Researcher: A lone tryptophan marks this site, in a loop between a strand and a helix. The target comes from RNA polymerase subunit sigma-70 of a Solirubrobacterales bacterium.

Its sequence is: MRSTRRVRIVGHGGNLRIRASGDWESEPLEGLREACRIATALDKLTRESVGRARDAGHSWTQIGQALGVTKQAAWQRYSDED

The starting minibinder, 67 residues long, is: SRKPLLKFTVEPSPGVSEEEYRRLLGYYASTARTIASLAAESGRLYAIIKHDPKKRQFNVYIYRKPQ

Predicted structure:
């Protein structure tokens, strides 16, 4: 059976993609934990940047263009706080 | 030894044009540097960034520090 050792993380916006991979079989929990920690921190930084853009008065159209997505995709992902 | 704990790949999404890619190159590189920084925050890991221009990728290889 082929390895399923990679975790794929979709990027922070439509103009970039971030993927995580590794040999999860030899270090399955440590690698997964670190990948999740880094991805979570990066997503938080992106959310903060979008929030600052909104506070500065930028439209979802402008934010979508910056992220390389439609305004609807940007709004759907970032308009609510979790 | 030299086997990374994990690797992050930063690359353009499908549909990013060559002109957009050129304009965003600094953003991709900066994102890779941010990932490397976040990895190093644990104090137990370090990262090596390699740019592969043919694949349009910045690869961030993350390793445990030697004991």

How do they meet?

Modeller: All structures and binding effects here are computed, not measured. The binder's first strand pairs with the target's strand, with backbone hydrogen bonds from binder Lys7, Thr9 and Glu11 to target Ser21, Arg19 and Arg17. The binder's helix covers target Leu16, Ile18, Ile38 and Leu42. Each design is compared with the parent sequence, the best so far.

Researcher: What does F8Y+T9V do?

Modeller: It is predicted to bind more weakly. On the binder's strand, Val9 keeps threonine's contacts with target Arg19, while Tyr8 loses phenylalanine's contact with target Ala35. A hydroxyl may suit this nonpolar patch poorly, though the swaps aren't separated.

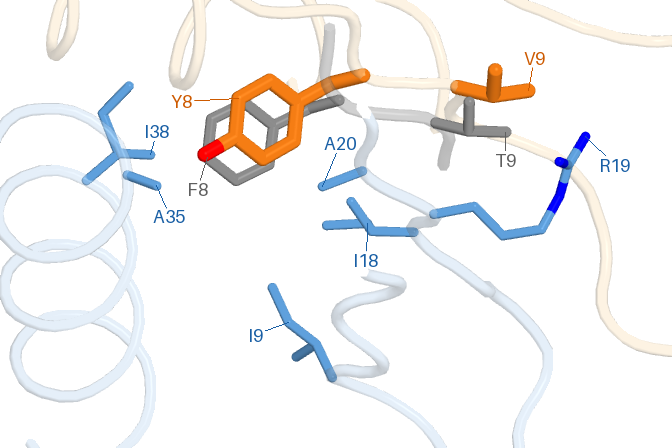
F8Y+T9V near target Arg19, Ala20, Ala35 and Ile38, with old side chains gray, new ones orange and target residues blue. Only one of the repeated predictions is pictured each time, with dashes for its possible hydrogen bonds; some don't hold up in repeat predictions, and the text doesn't count them.

Researcher: And F8M+S13A+V16I?

Modeller: This design is predicted to bind more tightly and becomes the parent sequence. Binder Met8 touches only target Ile38. In the binder's loop, Ala13 trades serine's hydrogen bonds for a backbone bond with target Asn15, which Ile16 touches as valine did. The binder's helix also reaches target Gln65 and Gly68. Longer backbone pairing may help, but no single swap can take the credit.

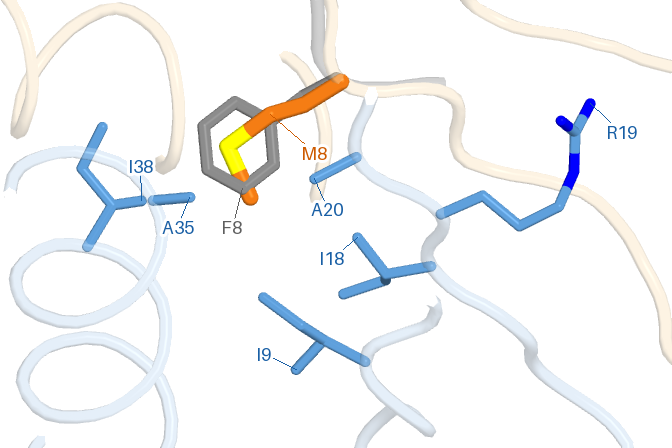
F8M beside target Ala20, Ala35 and Ile38.

Researcher: How about E20Q+Y27W+L45I?

Modeller: The prediction is that it binds more weakly. In the binder's helix, Gln20 loses glutamate's hydrogen bond to target Asn15. Binder Trp27 and Ile45 keep their predecessors' partners, but helix contacts with target Leu42, Gln65 and Gly68 disappear, suggesting a less snug fit.

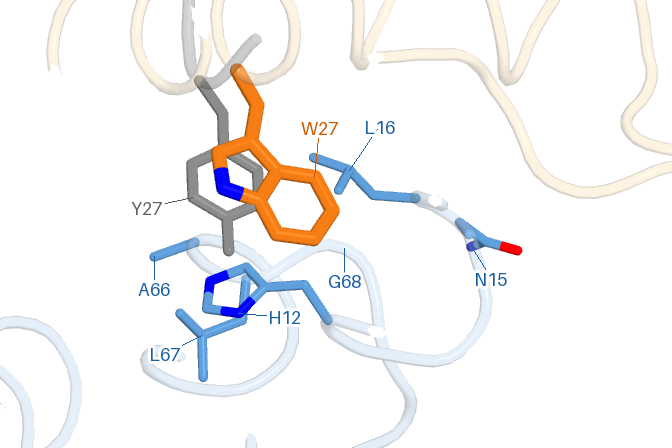
Y27W beside target Leu16, Ala66 and Leu67.

Researcher: What happens with L6F+P14W+T31K?

Modeller: It is predicted to bind more weakly. Binder Phe6 reaches further than leucine, adding target Trp24, Gly31 and Ile38. However, loop residue 14 shifts from target Arg17 to Asn15, and binder Ala13 loses its backbone pairing. Binder Lys31 also puts a charged side chain against target Leu16, which may be costly.

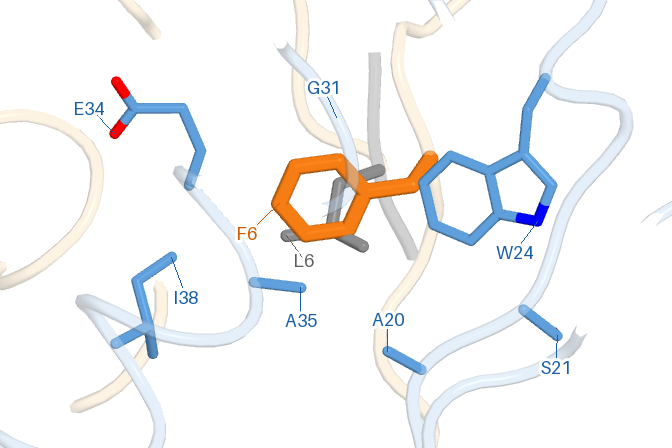
L6F among target Trp24, Glu34, Ala35 and Ile38.

Researcher: And L6N+E20R+R44Q?

Modeller: This one is predicted to bind much more weakly. Binder Asn6 exchanges leucine's packing against target Glu34 and Ala35 for a hydrogen bond to Gly31. Binder Arg20 loses the hydrogen bond to target Asn15, and Gln44 loses the salt bridge to target Glu34. Nonpolar and polar losses may both contribute.

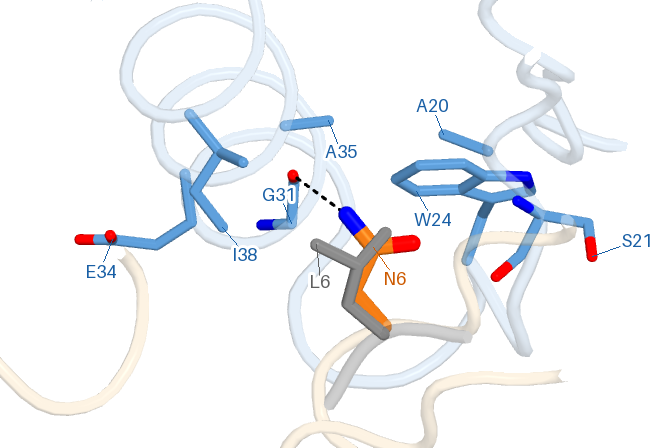
L6N near target Gly31, Glu34 and Ala35.

Researcher: What about K7H+I35A?

Modeller: The pair is predicted to bind far more weakly. Binder His7 keeps the backbone bond to target Ser21. In the binder's helix, Ile35 rests against target Ile18, Ile38 and Leu42, whereas alanine only grazes Ile38. Emptying that hydrophobic patch is the likelier cause.

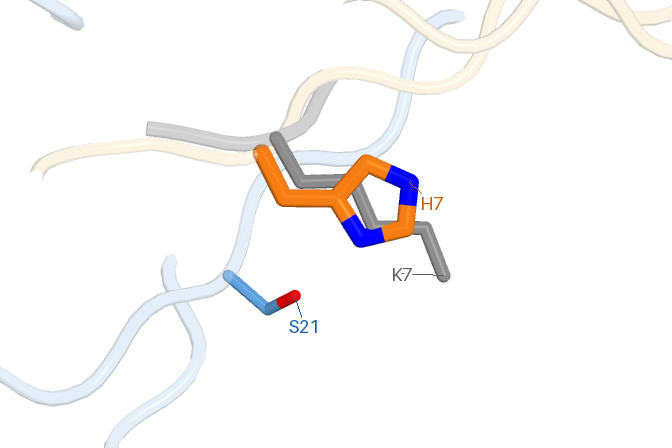
K7H beside target Ser21.

Researcher: How does M8Y+I16H fare?

Modeller: It is predicted to bind much more weakly. Binder Tyr8 adds contacts with target Ile18 and Ala20, but His16 lets go of target Asn15, and the binder's helix loses target Gln65 and Gly68. Both designs with Tyr8 fall behind, though each carries another swap.

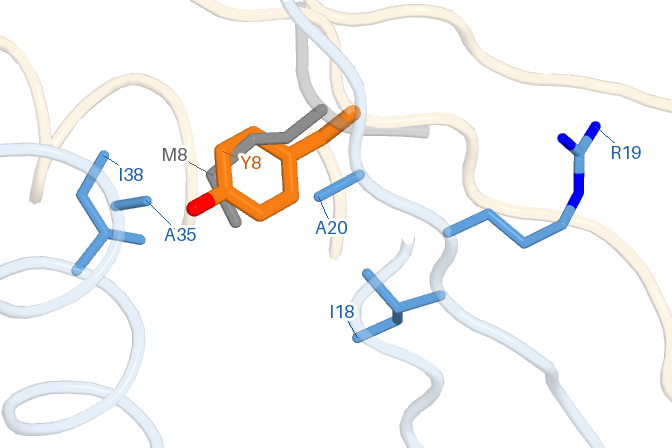
M8Y near target Ile18, Ala20 and Ile38.

Researcher: And T9V+L38A?

Modeller: It is predicted to bind far more weakly, with no reliable bound arrangement. In the parent sequence, Leu38 on the helix covers target Ile38, Ala41, Leu42 and Leu45. Alanine is probably too short for that. Val9 preserves strand pairing in F8Y+T9V, but may still share the blame.

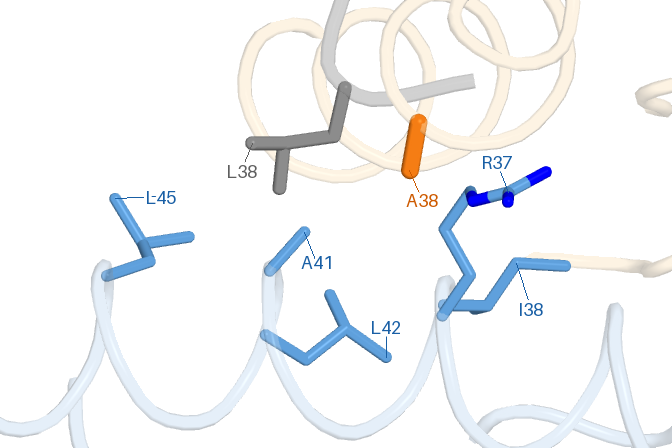
L38A facing target Ile38, Ala41, Leu42 and Leu45.

Researcher: What does E11Q+E20A+L38E give?

Modeller: A design predicted to bind more weakly. Binder Gln11 replaces the salt bridge to target Arg19 with a hydrogen bond, binder Ala20 loses target Asn15, and binder Glu38 loses target Leu42 and Leu45. A charge beside that nonpolar surface may add to the cost.

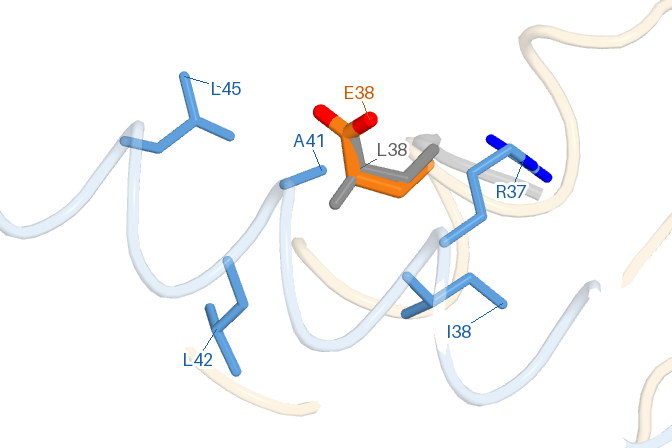
L38E near target Arg37, Ala41, Leu42 and Leu45.

Researcher: How about P12L+L24M?

Modeller: It is predicted to bind more tightly, so both swaps join the parent sequence. On the binder's strand, Pro12 only brushes target Asn15, whereas Leu12 lies against target Leu16. From the binder's helix, Met24 keeps target Gly68 and adds Asn15 and Leu16. Together they seem to enclose that leucine, although binder Tyr28 largely withdraws from it.

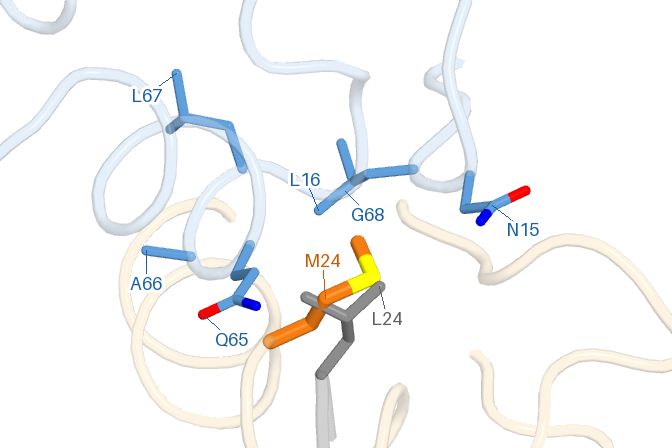
L24M among target Asn15, Leu16 and Gly68.

Researcher: And M24L+Y27I?

Modeller: That design is predicted to bind much more weakly. Binder Leu24 loses target Leu16 and Gly68, and Ile27 lacks tyrosine's contact with target Ala66. The shorter side chains may bridge these parts of the target less well.

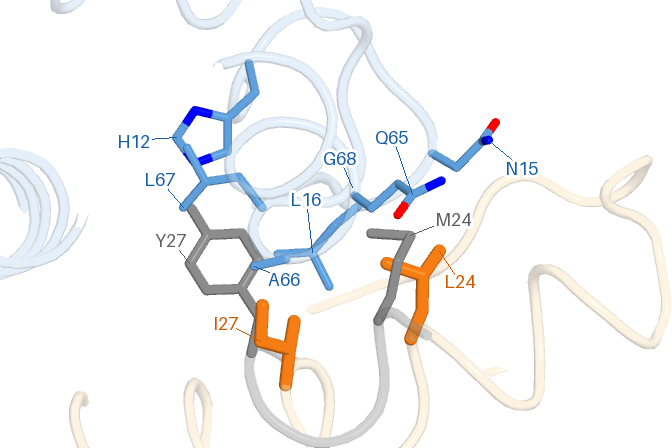
M24L+Y27I near target Leu16, Ala66, Leu67 and Gly68.

Researcher: What about L12N+A39E?

Modeller: It is predicted to bind far more weakly, and its placement is uncertain. Binder Asn12 puts a polar group where leucine meets target Leu16. Binder Glu39 adds bulk and charge where alanine skims target Arg37 and Ile38. Either could disturb the fit.

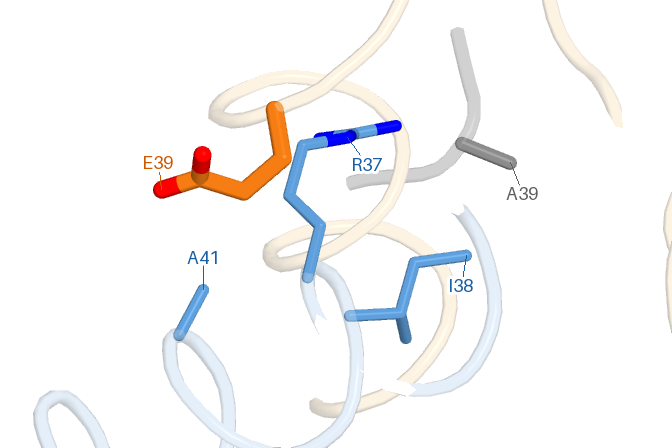
A39E laid onto the parent sequence's pose, near target Arg37, Ile38 and Ala41.

Researcher: And T9V+A13S+A39P?

Modeller: This too is predicted to bind far more weakly, with no trustworthy complex to inspect. Binder Thr9 and Ala13 normally pair with target Arg19 and Asn15. Proline lacks a backbone amide hydrogen and could distort the binder's helix at position 39, but that remains an inference.

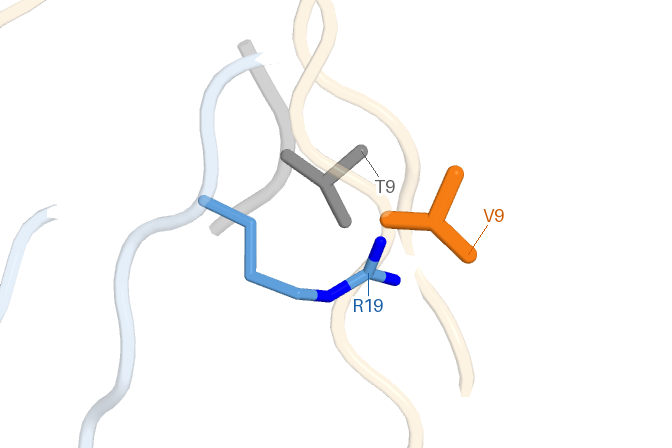
T9V laid onto the parent sequence's pose, beside target Arg19.

Researcher: What does K7I+V10M do?

Modeller: The design is predicted to bind much more weakly and has no dependable docking position. On the binder's strand, Lys7 pairs with target Ser21 and Val10 touches target Leu16. Methionine might crowd valine's space, but no contacts settle the cause.

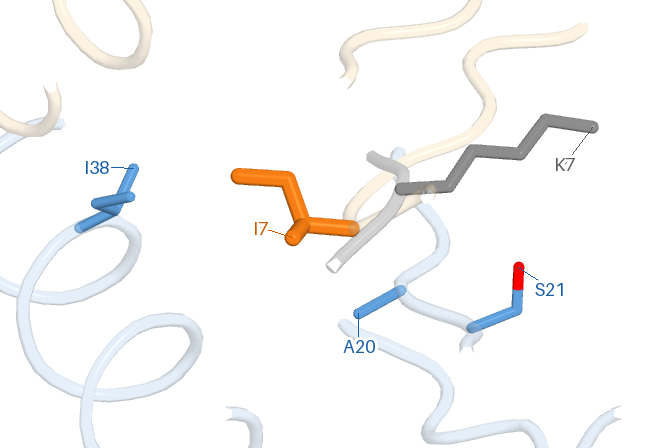
K7I laid onto the parent sequence's pose, near target Ala20, Ser21 and Ile38.

Researcher: How about L12G+I35L?

Modeller: It is predicted to bind far more weakly, again without a clear placement. Glycine removes the binder side chain that meets target Leu16 and may loosen the strand. Binder Leu35 branches differently from isoleucine, possibly fitting target Ile38 and Leu42 less well.

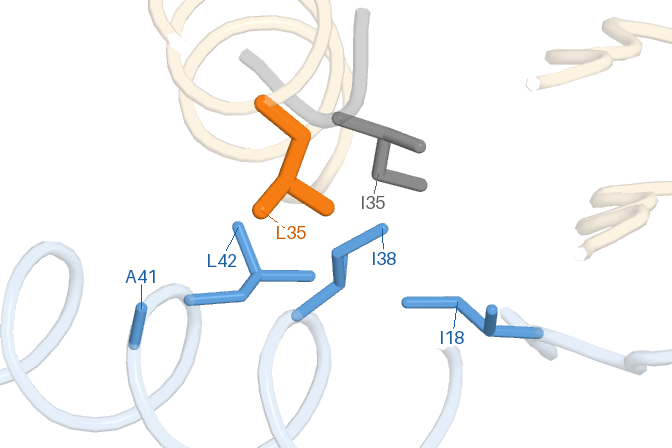
I35L laid onto the parent sequence's pose, near target Ile18, Ile38 and Leu42.

Researcher: And L6K+M24V+L38E?

Modeller: The trio is predicted to bind much more weakly, leaving the bound geometry unresolved. Charges replace binder Leu6, which contacts target Trp24, Glu34 and Ala35, and binder Leu38, on the target's helix. Binder Val24 also has less reach than methionine. Packing probably suffers in several places.

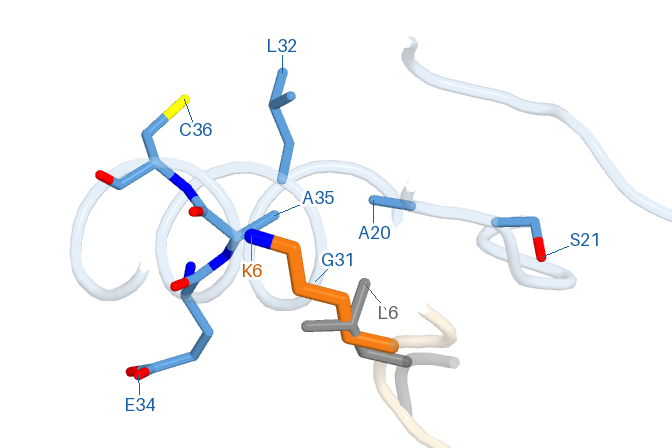
L6K laid onto the parent sequence's pose, near target Gly31, Glu34 and Ala35.

Researcher: What happens with Y28I+I35L?

Modeller: It is predicted to bind far more weakly. Binder Leu35 keeps target Ile38 but loses Leu42. Binder Tyr28 hardly touches the target and Ile28 makes no lasting contact, yet binder Met24 loses target Asn15 and Leu16. The tyrosine may support its neighbours.

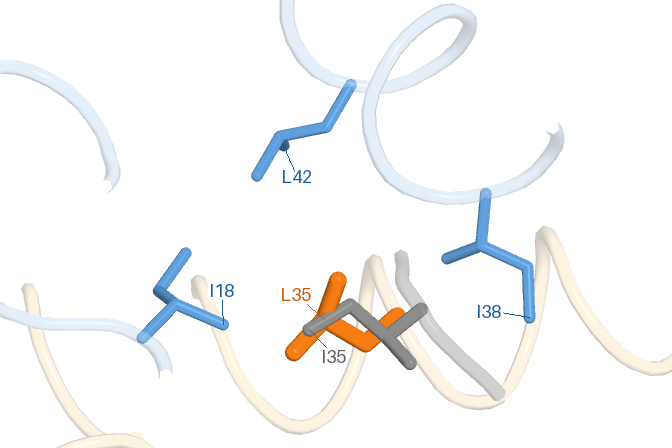
I35L beside target Ile18, Ile38 and Leu42.

Researcher: And E11N+L38Q?

Modeller: It is predicted to bind about as tightly, and the parent sequence stays. Binder Asn11 keeps the backbone bond to target Arg17 but loses the salt bridge to Arg19. Binder Gln38 still covers target Ile38 and Ala41, but not Leu42 or Leu45. The contacts don't explain why this costs so little, so the similar losses in E11Q+E20A+L38E may not be what hurts that design.

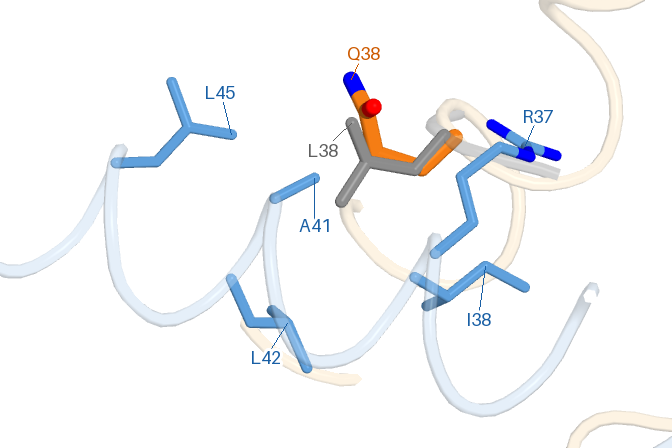
L38Q facing target Ile38, Ala41, Leu42 and Leu45.

Researcher: Which design is best overall?

Modeller: The one carrying F8M+P12L+S13A+V16I+L24M, which has a confidently modelled interface and is predicted to bind much more tightly than the start.

Its sequence is: SRKPLLKMTVELAPGISEEEYRRMLGYYASTARTIASLAAESGRLYAIIKHDPKKRQFNVYIYRKPQ

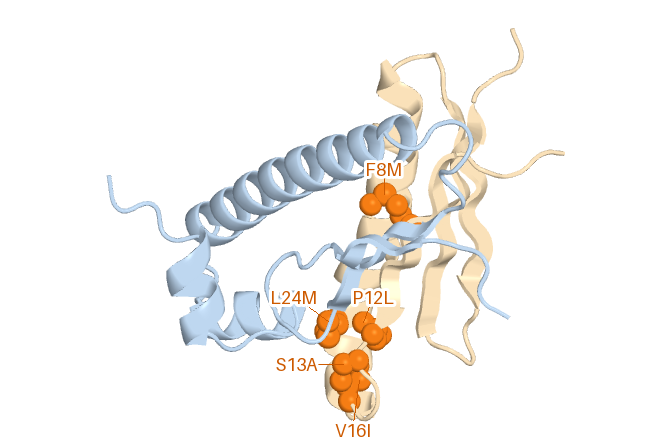
The final complex, with the target pale blue, the binder pale orange and side chains that differ from the start as orange spheres.

Researcher: What does this target want from a binder?

Modeller: The predictions favor backbone pairing from binder positions 7, 9, 11 and 13 to the target's strand and adjoining loop, flanked by well-fitted nonpolar side chains. Around target Leu16, they favor binder Val10, Leu12, the flexible Met24 and the aromatic Tyr27. At target Asn15, they favor binder Ala13, Ile16 and a hydrogen-bonding Glu20. Along the target's helix, they favor hydrophobic binder residues: Leu6, Met8, the branched Ile35 and Leu38. Binder positions 11 and 38 have some latitude, accepting asparagine and glutamine together.

The predictions disfavor designs with polar residues at binder position 6 or 12, tyrosine at 8, alanine or leucine at 35, alanine or glutamate at 38, and glutamate or proline at 39. Designs that add contacts through larger aromatic rings also fall behind. Since every design combines swaps, these preferences are inferred from patterns, with no single swap isolated.